# Designing a minibinder against an acyl-CoA thioesterase

The target is an acyl-CoA thioesterase from Verrucomicrobiota, a type of enzyme that hydrolyses acyl-CoA to a free acid and coenzyme A. The site comprises an exposed strand edge, the helix beside it and nearby loops.

Target sequence: MESPRHRQTLEVAFGDTDASGWVHFPNIFRYVELAEHTFLSSRGIIVFDRNEGGWPRVNVSADFKRPLQLGDRIEVLLGISRIGAASVTWDFEIIGSDGELAASGSMTTVRVGPDGKPKILSEDERANLEGR

Starting binder, 81 residues: MEDLNLKPSPGDRTVFDYRGYRVTVPFWPVPYKPRRFYLPVAIEANGESYGKALEVEEDSPNLPAIVQRMADEIIEEIESQ

Predicted starting complex, target first:
């Protein structure tokens, strides 16, 4: 990923691994979610507030290229491929401690109000996502 | 830094100025791992966002020092570019 919006470094924890000794695959999405939530918070977008609603995921996809293990220092590269009226489509890459691509994919989140229904992004939210 | 009140709470974040950068520290539970929390640190610079994170327990000692160390690491990365 050439120009990510966010770069998140973290270390694989013991609880992320399964009986194989490798990161259990759903945890790839937890790492991506951590990066997304950290980015949104840094841009002043409220992630968890009953009065503001939320950002549920409506689609995820991933290709898993290389295993990750306990103690690996990894980097999540997070970009935005599309900002819709009430949605954001993210692209992501996870770089392993060896500098090689371990996973890549996309995810789509939808801005919802407290009733759980889609809510059009405010101009402020859109500007914050774009860095304007 | 030692006077930061870092408590895990969904939807909350701590924001402060440090070494000329605005630092954001959200603090969230790790899904499906009771008593484990993410401690992310994020700094916006030059149109990009940079983050680090550790998993901690709520009663982990020296959380402000950990945040300071992560912020210093990010700043060194930004300033070495």
């Amino acid at each position: 990923m050439e120009s990510p919006r966010h770069r998140q470094t973290l270390e694989v924890a013991f609880g992320d691994t399964d009986a194989s000794g490798w990161v259990h695959f759903p945890n790839i999405f937890r790492y991506v979610e951590l990066a997304e939530h950290t980015f949104l918070s840094s841009r002043g977008i409220i992630v968890f507030d009953r009065n503001e609603g939320g950002w549920p995921r409506v689609n995820v996809s991933a290709d898993f290229k290389r295993p990750l293990q306990l103690g690996d220092r990894i980097e999540v590269l997070l970009g935005i491929s599309r900002i819709g009226a009430a949605s954001v489509t993210w692209d992501f890459e996870i770089i392993g401690s060896d500098g090689e691509l371990a996973a890549s994919g996309s995810m789509t989140t939808v801005r919802v109000g407290p009733d759980g229904k889609p809510k059009i992004l405010s101009e402020d939210e859109r500007a914050n996502l774009e860095g304007r | 830094m030692e006077d930061l009140n870092l408590k895990p709470s969904p939807g909350d974040r701590t924001v402060f100025d440090y070494r000329g950068y605005r630092v954001t520290v959200p603090f969230w539970p790790v899904p499906y791992k009771p008593r484990r929390f993410y401690l992310p640190v994020a700094i916006e610079a030059n149109g990009e966002s940079y983050g680090k994170a550790l998993e901690v327990e709520e009663d982990s000692p020296n959380l402000p020092a950990i945040v300071q160390r992560m912020a210093d690491e990010i700043i060194e990365e930004i300033e070495s570019q």

All structures and binding effects here are computed, and none has been measured. Each mutant is made from the best design so far, the incumbent, and compared with it. Mutations are always in the binder.

## The target's helix and its flanking loops

Q: Binder E44, on the third strand, forms a salt bridge with target R43. What does E44D do?

A: Predicted binding is weaker, so the starting design remains the incumbent. D44 makes no lasting contact, and the binder settles differently, with its W28 leaving target L34. The shorter side chain probably cannot reach R43, though the rearrangement may matter as much as the lost bridge.

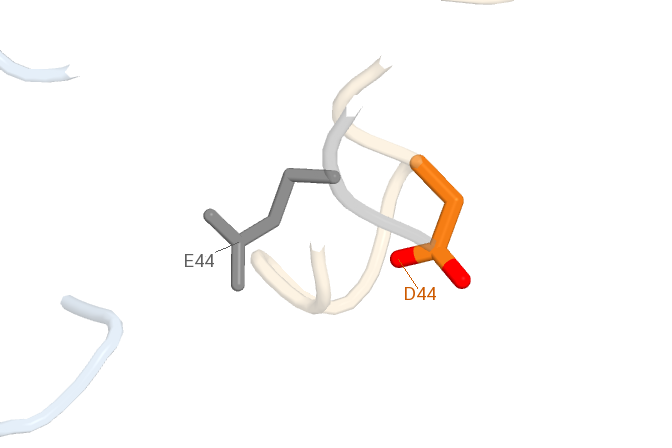
E44D, with the old binder overlaid on the new pose and no target residue near enough to draw; in close-ups the old side chain is gray, the new one orange and target residues blue. Each close-up shows one of several predicted models, with close polar atoms joined by dashes; the text counts only contacts that most of the models share.

Q: Binder W28, in a loop, lies against target L34, H37, T38 and F48. How does W28M compare?

A: It scores about level with the incumbent and is not kept. M28 gives up L34 but retains the other partners, suggesting that a flexible hydrophobic chain can do much of the ring's work.

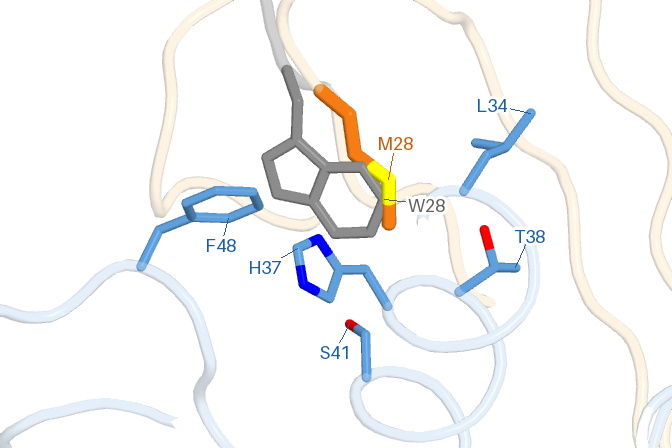
W28M with target L34, H37, T38, S41 and F48.

Q: The binder's loop residue P10 rests on target F48, and its third-strand P40 on target T38. What follows from P10V with P40R?

A: Predicted affinity falls, and the pair is dropped. V10 loses F48. R40 touches target H37 and hydrogen-bonds to T38, while binder W28 loses target L34 and H37. Arginine may displace the tryptophan, but the two mutations cannot be judged separately.

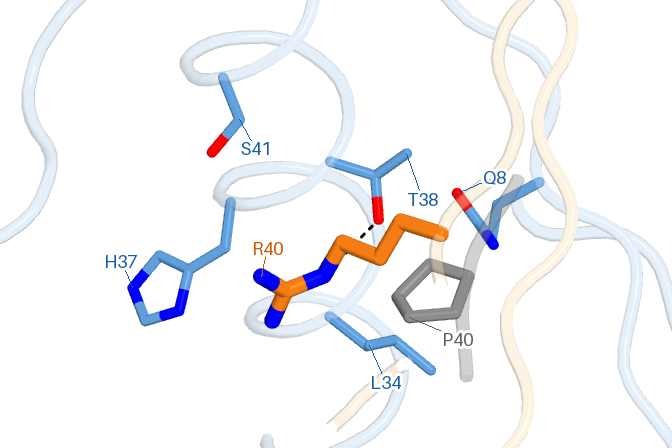
P40R with target Q8, L34, H37, T38 and S41.

Q: Binder K33, in a loop, touches target G15 and pairs with D16, close to the positive R30. What if K33Y is combined with P10Y, which replaces the proline on target F48?

A: Predicted binding is essentially unchanged, and the incumbent stays. The binder repositions, Y10 finds no stable partner, and Y33 makes a backbone hydrogen bond with target R30. Binder P26 and F27 gain contacts on the target helix, which may offset the losses.

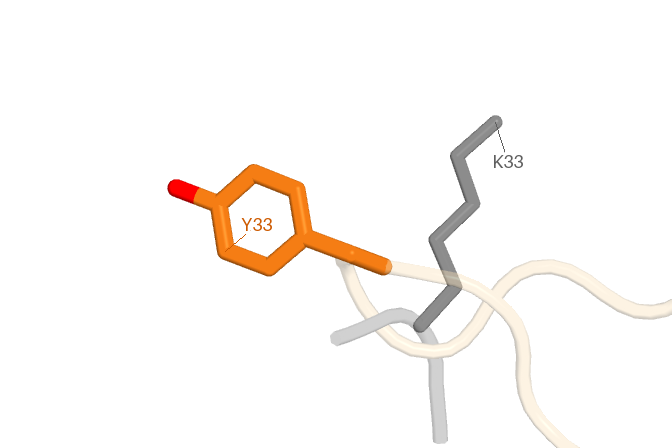
K33Y, with the old binder overlaid on the new pose and no target residue near enough to draw.

## The strand pairing and its surroundings

Q: Binder V30, in a loop, only grazes target R30, while fourth-strand A53 pairs backbone to backbone with target T9. How does the V30F, A53L mutant fare?

A: It scores far below the incumbent and is discarded. No reliable bound arrangement emerges, so there are no contacts to interpret. Added bulk could disturb the interface or the fold, but neither mutation can be singled out.

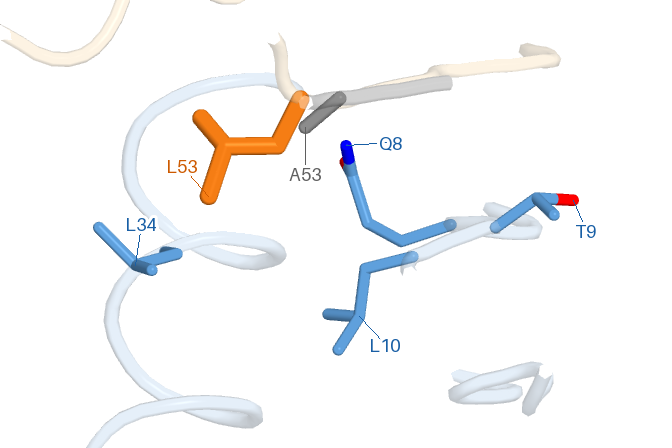
A53L with target Q8, T9, L10 and L34.

Q: Binder R13, in a loop, leans on target S41. Fourth-strand S49 pairs with the backbone of target R5 and R7, hydrogen-bonds to H6 and S42, and touches F39. What do R13S and S49D do together?

A: They are predicted to impair binding and are not kept. S13 hardly reaches S41. D49 preserves the strand pairing and the S42 bond but loses the bond to H6. A charge may sit poorly beside F39, although the shortened residue 13 could also contribute.

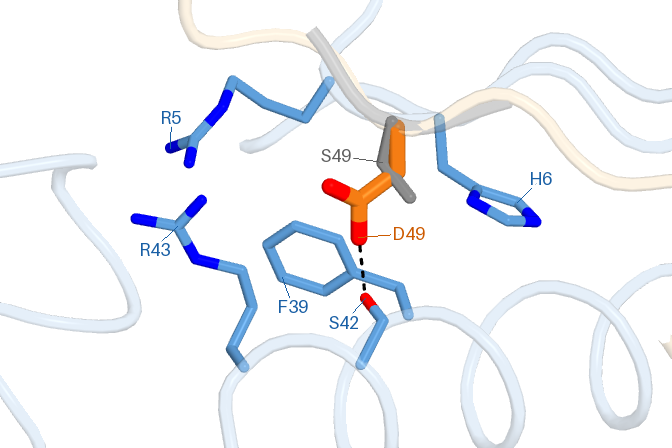
S49D with target R5, H6, F39, S42 and R43.

Q: On the binder's fourth strand, E48 skims target P4, R5 and R7, and A53 pairs with target T9. What is the effect of E48D with A53G?

A: Predicted affinity drops, leaving the incumbent in place. D48 remains peripheral, G53 loses the T9 pairing, and binder K52 loses its backbone bond to target Q8. Glycine's flexibility may loosen the strand, though it is not tested alone.

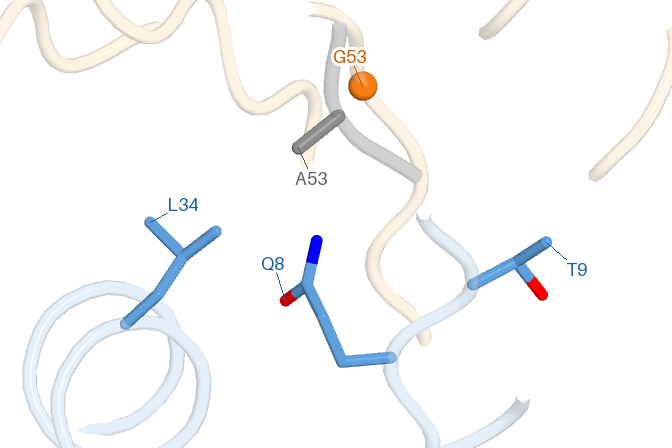
A53G with target Q8, T9 and L34.

Q: S49A removes just the binder hydroxyl that bonds to target H6 and S42. What happens?

A: The mutant scores below the incumbent and is set aside. Backbone pairing with target R5 and R7 survives, but both side-chain hydrogen bonds and the F39 contact disappear. The hydroxyl appears to help tie the binder to the target's strand and helix at once.

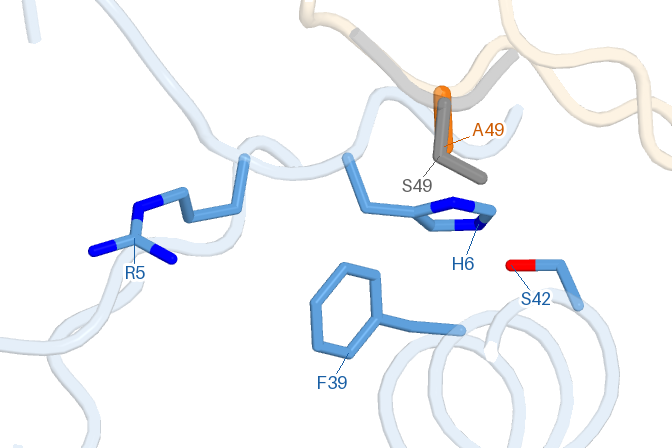
S49A with target R5, H6, F39 and S42.

Q: E44K reverses the binder charge paired with target R43, and A53G alters the residue paired with target T9. Where does this mutant land?

A: Its predicted binding roughly matches the incumbent's, and it is not adopted. K44 puts a positive charge near R43, and G53 again loses its pairing. Binder Y38 gains a hydrogen bond to target Q8, and binder R13 reaches target G44. These gains do not clearly explain the tie, but the R43 salt bridge seems dispensable in this combination.

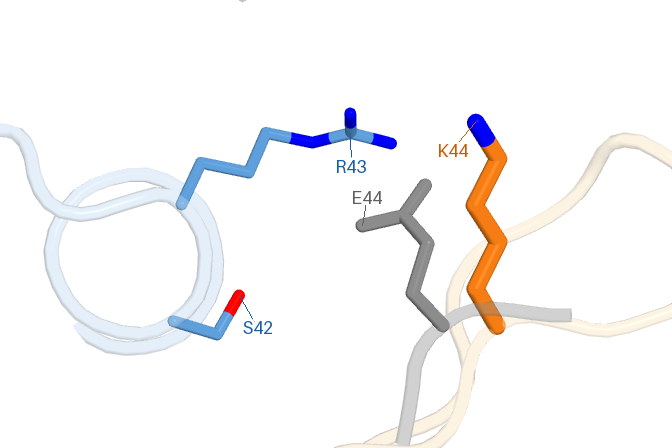
E44K with target S42 and R43.

Q: Binder S49 sits among target H6, F39 and S42. How does S49Y, which carries its hydroxyl on a ring, perform?

A: Predicted binding is much weaker, and the mutation is dropped. The binder is no longer placed with any confidence. Tyrosine is probably too large for the space between the target's strand and helix.

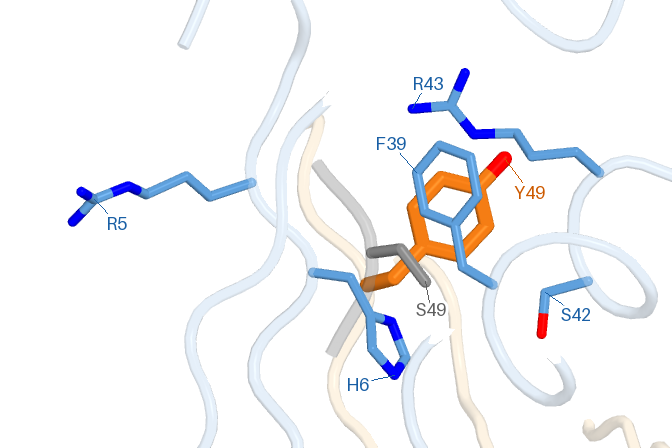
S49Y with target R5, H6, F39, S42 and R43.

Q: Binder T24, on the second strand, touches target S41 and S42, and binder R13 also touches S41. What comes of R13S with T24I?

A: Predicted affinity declines, so the incumbent stands. I24 keeps only S42, and S13 makes just glancing contact with S41. Thinner coverage of this end of the helix is a plausible cause. Both R13S mutants score lower, but each carries a second mutation.

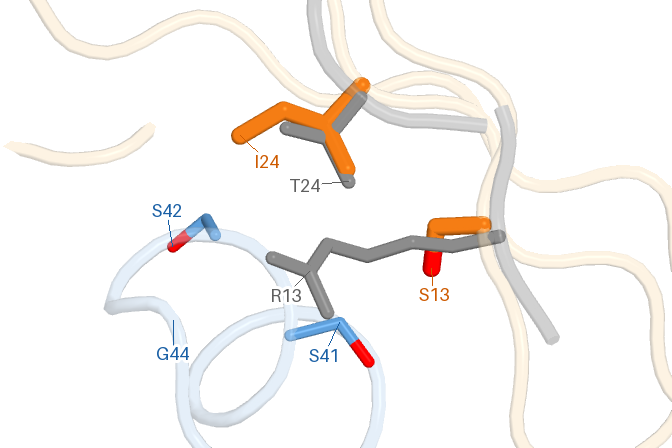
T24I and R13S with target S41, S42 and G44.

Q: Binder A53 holds target T9 through its backbone. What does A53N do?

A: Predicted binding is much stronger, and this mutant becomes the incumbent. N53 keeps the T9 pairing and also reaches target L34, while binder R13 gains target I46. Asparagine seems to bridge strand and helix where alanine falls short. Leucine is similar in size, so polarity or shape may matter, but A53L was tried only alongside V30F.

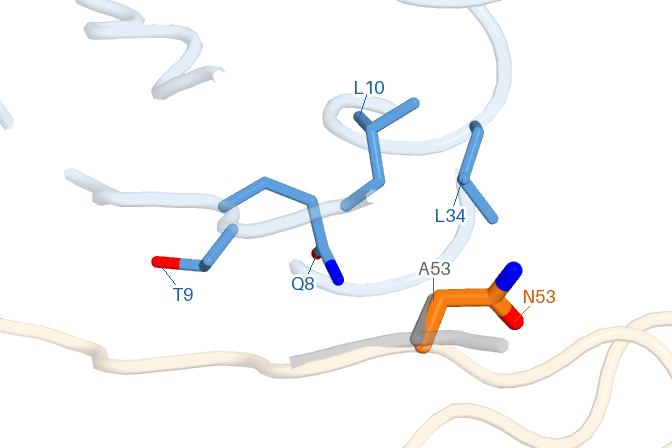
A53N with target Q8, T9, L10 and L34.

Q: In the new incumbent, binder E48 forms a salt bridge with target R7, and binder K52 lies near the similarly charged target R73. How do E48V and K52M fare together?

A: The pair is predicted to improve binding, and both mutations join A53N in the incumbent. V48 rests against R7, while M52 lightly brushes target Q8, T9 and R73. Valine suits strands, and methionine removes a likely repulsion. Either or both could account for the gain.

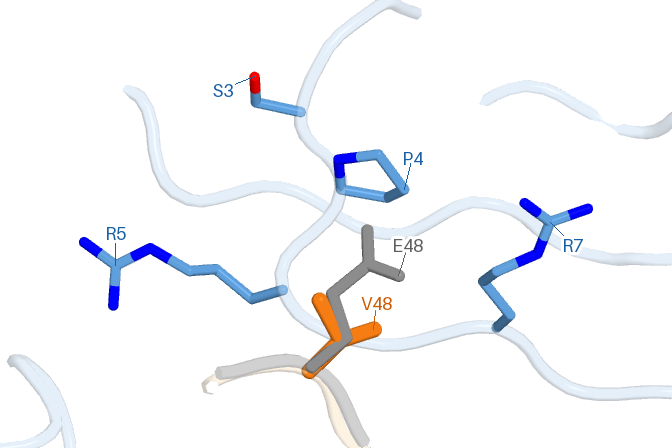
E48V with target S3, P4, R5 and R7.

Q: Binder S49 still hydrogen-bonds to target H6 and S42. What does S49A do in this background?

A: Predicted affinity falls, so serine stays. A49 retains its backbone bonds and its packing against target H6 and F39. Only the side-chain hydrogen bonds go, which points more directly to their value.

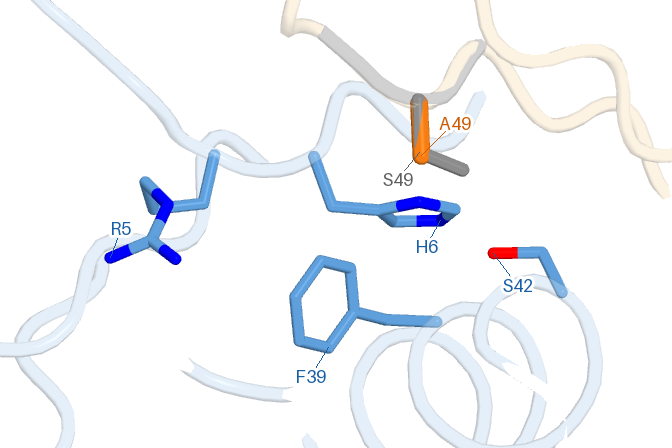
S49A with target R5, H6, F39 and S42.

Q: Binder G11, in a loop, just brushes target I46 and F48. What happens when G11T accompanies S49A, which removes the hydroxyl bonded to target H6 and S42?

A: The mutant scores below the incumbent and is not kept. T11 meets target I46 and D49, but binder R13 loses target I46 and binder W28 loses target L34. A49 again lacks the side-chain bonds, and the new loop contacts apparently do not make up for that.

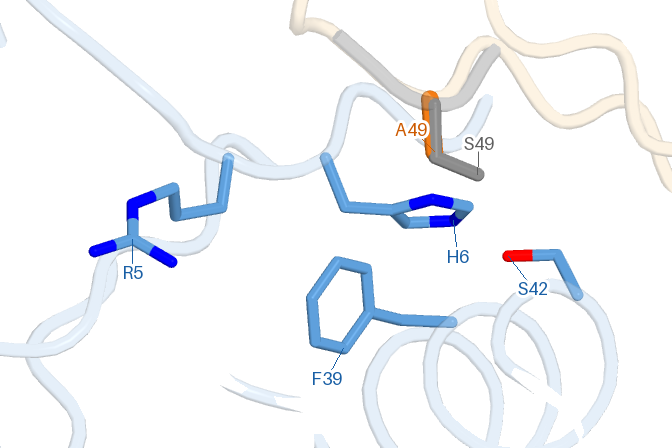
S49A, from the mutant that also carries G11T, with target R5, H6, F39 and S42.

## The helix face and the rim

Q: Binder D17, on the first strand, has no regular target partner, while binder P40 rests on target T38. What is the result of D17R with P40L?

A: Predicted binding weakens, and neither is carried forward. R17 stays out of contact and L40 still touches T38. Elsewhere, binder W28 trades target L34 for V47, and binder K33 loses its bridge to target D16. As with P40R, a larger residue may disturb neighbouring packing, though D17R could act indirectly.

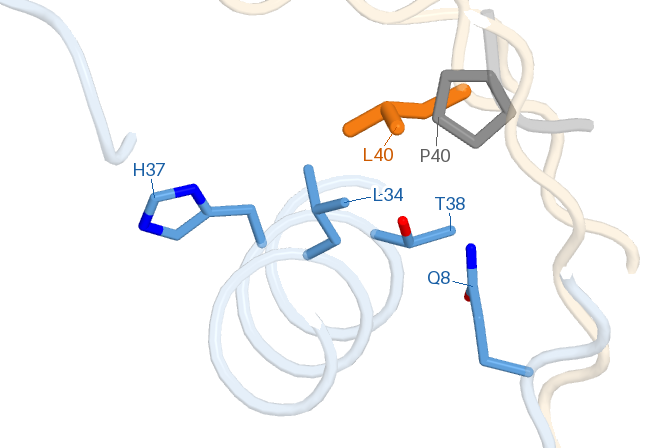
P40L with target Q8, L34, H37 and T38.

Q: E77, on the binder's helix, lies near the negative target E75. How does E77Q compare?

A: It is predicted to impair binding, so glutamate stays. Q77 only skims target R7, T9 and E75. Binder R13, P26 and K33 lose contacts with target I46, S41 and D16, respectively. Removing a like charge might be expected to help, and the local contacts do not explain why it does not.

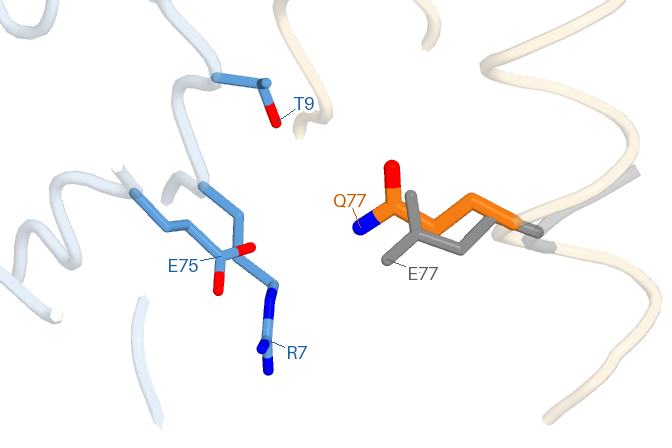
E77Q with target R7, T9 and E75.

## What this target wants from a binder

The best design carries E48V, K52M and A53N. It scores far above the start in predicted binding, and its interface is modelled with confidence.

Final sequence: MEDLNLKPSPGDRTVFDYRGYRVTVPFWPVPYKPRRFYLPVAIEANGVSYGMNLEVEEDSPNLPAIVQRMADEIIEEIESQ

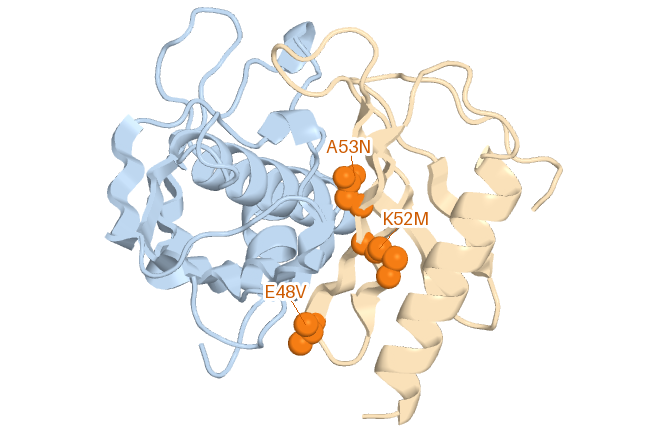
The final complex, with the target pale blue, the binder pale orange and side chains that differ from the start as orange spheres.

The predictions favor a binder strand that pairs with target R5, R7 and T9 through binder positions 49, 51 and 53. Position 49 does best as serine, small and able to hydrogen-bond to target H6 and S42. Position 53 does best as asparagine, which also reaches target L34. Uncharged V48 and M52 are favored as a pair beside target R7 and R73.

Across the target's helix and adjoining loop, the models accept tryptophan or methionine at binder position 28, against target H37 and F48. They support keeping binder P40 on target T38 and binder R13 and T24 near target S41 and S42, though that evidence comes from paired mutations.

The predictions disfavor alanine and especially tyrosine at binder position 49, aspartate at 44, and V30F combined with A53L. Charge alone is a poor guide at the rim: predicted affinity can rise in a mutant that loses a salt bridge and fall in one that removes an apparent repulsion.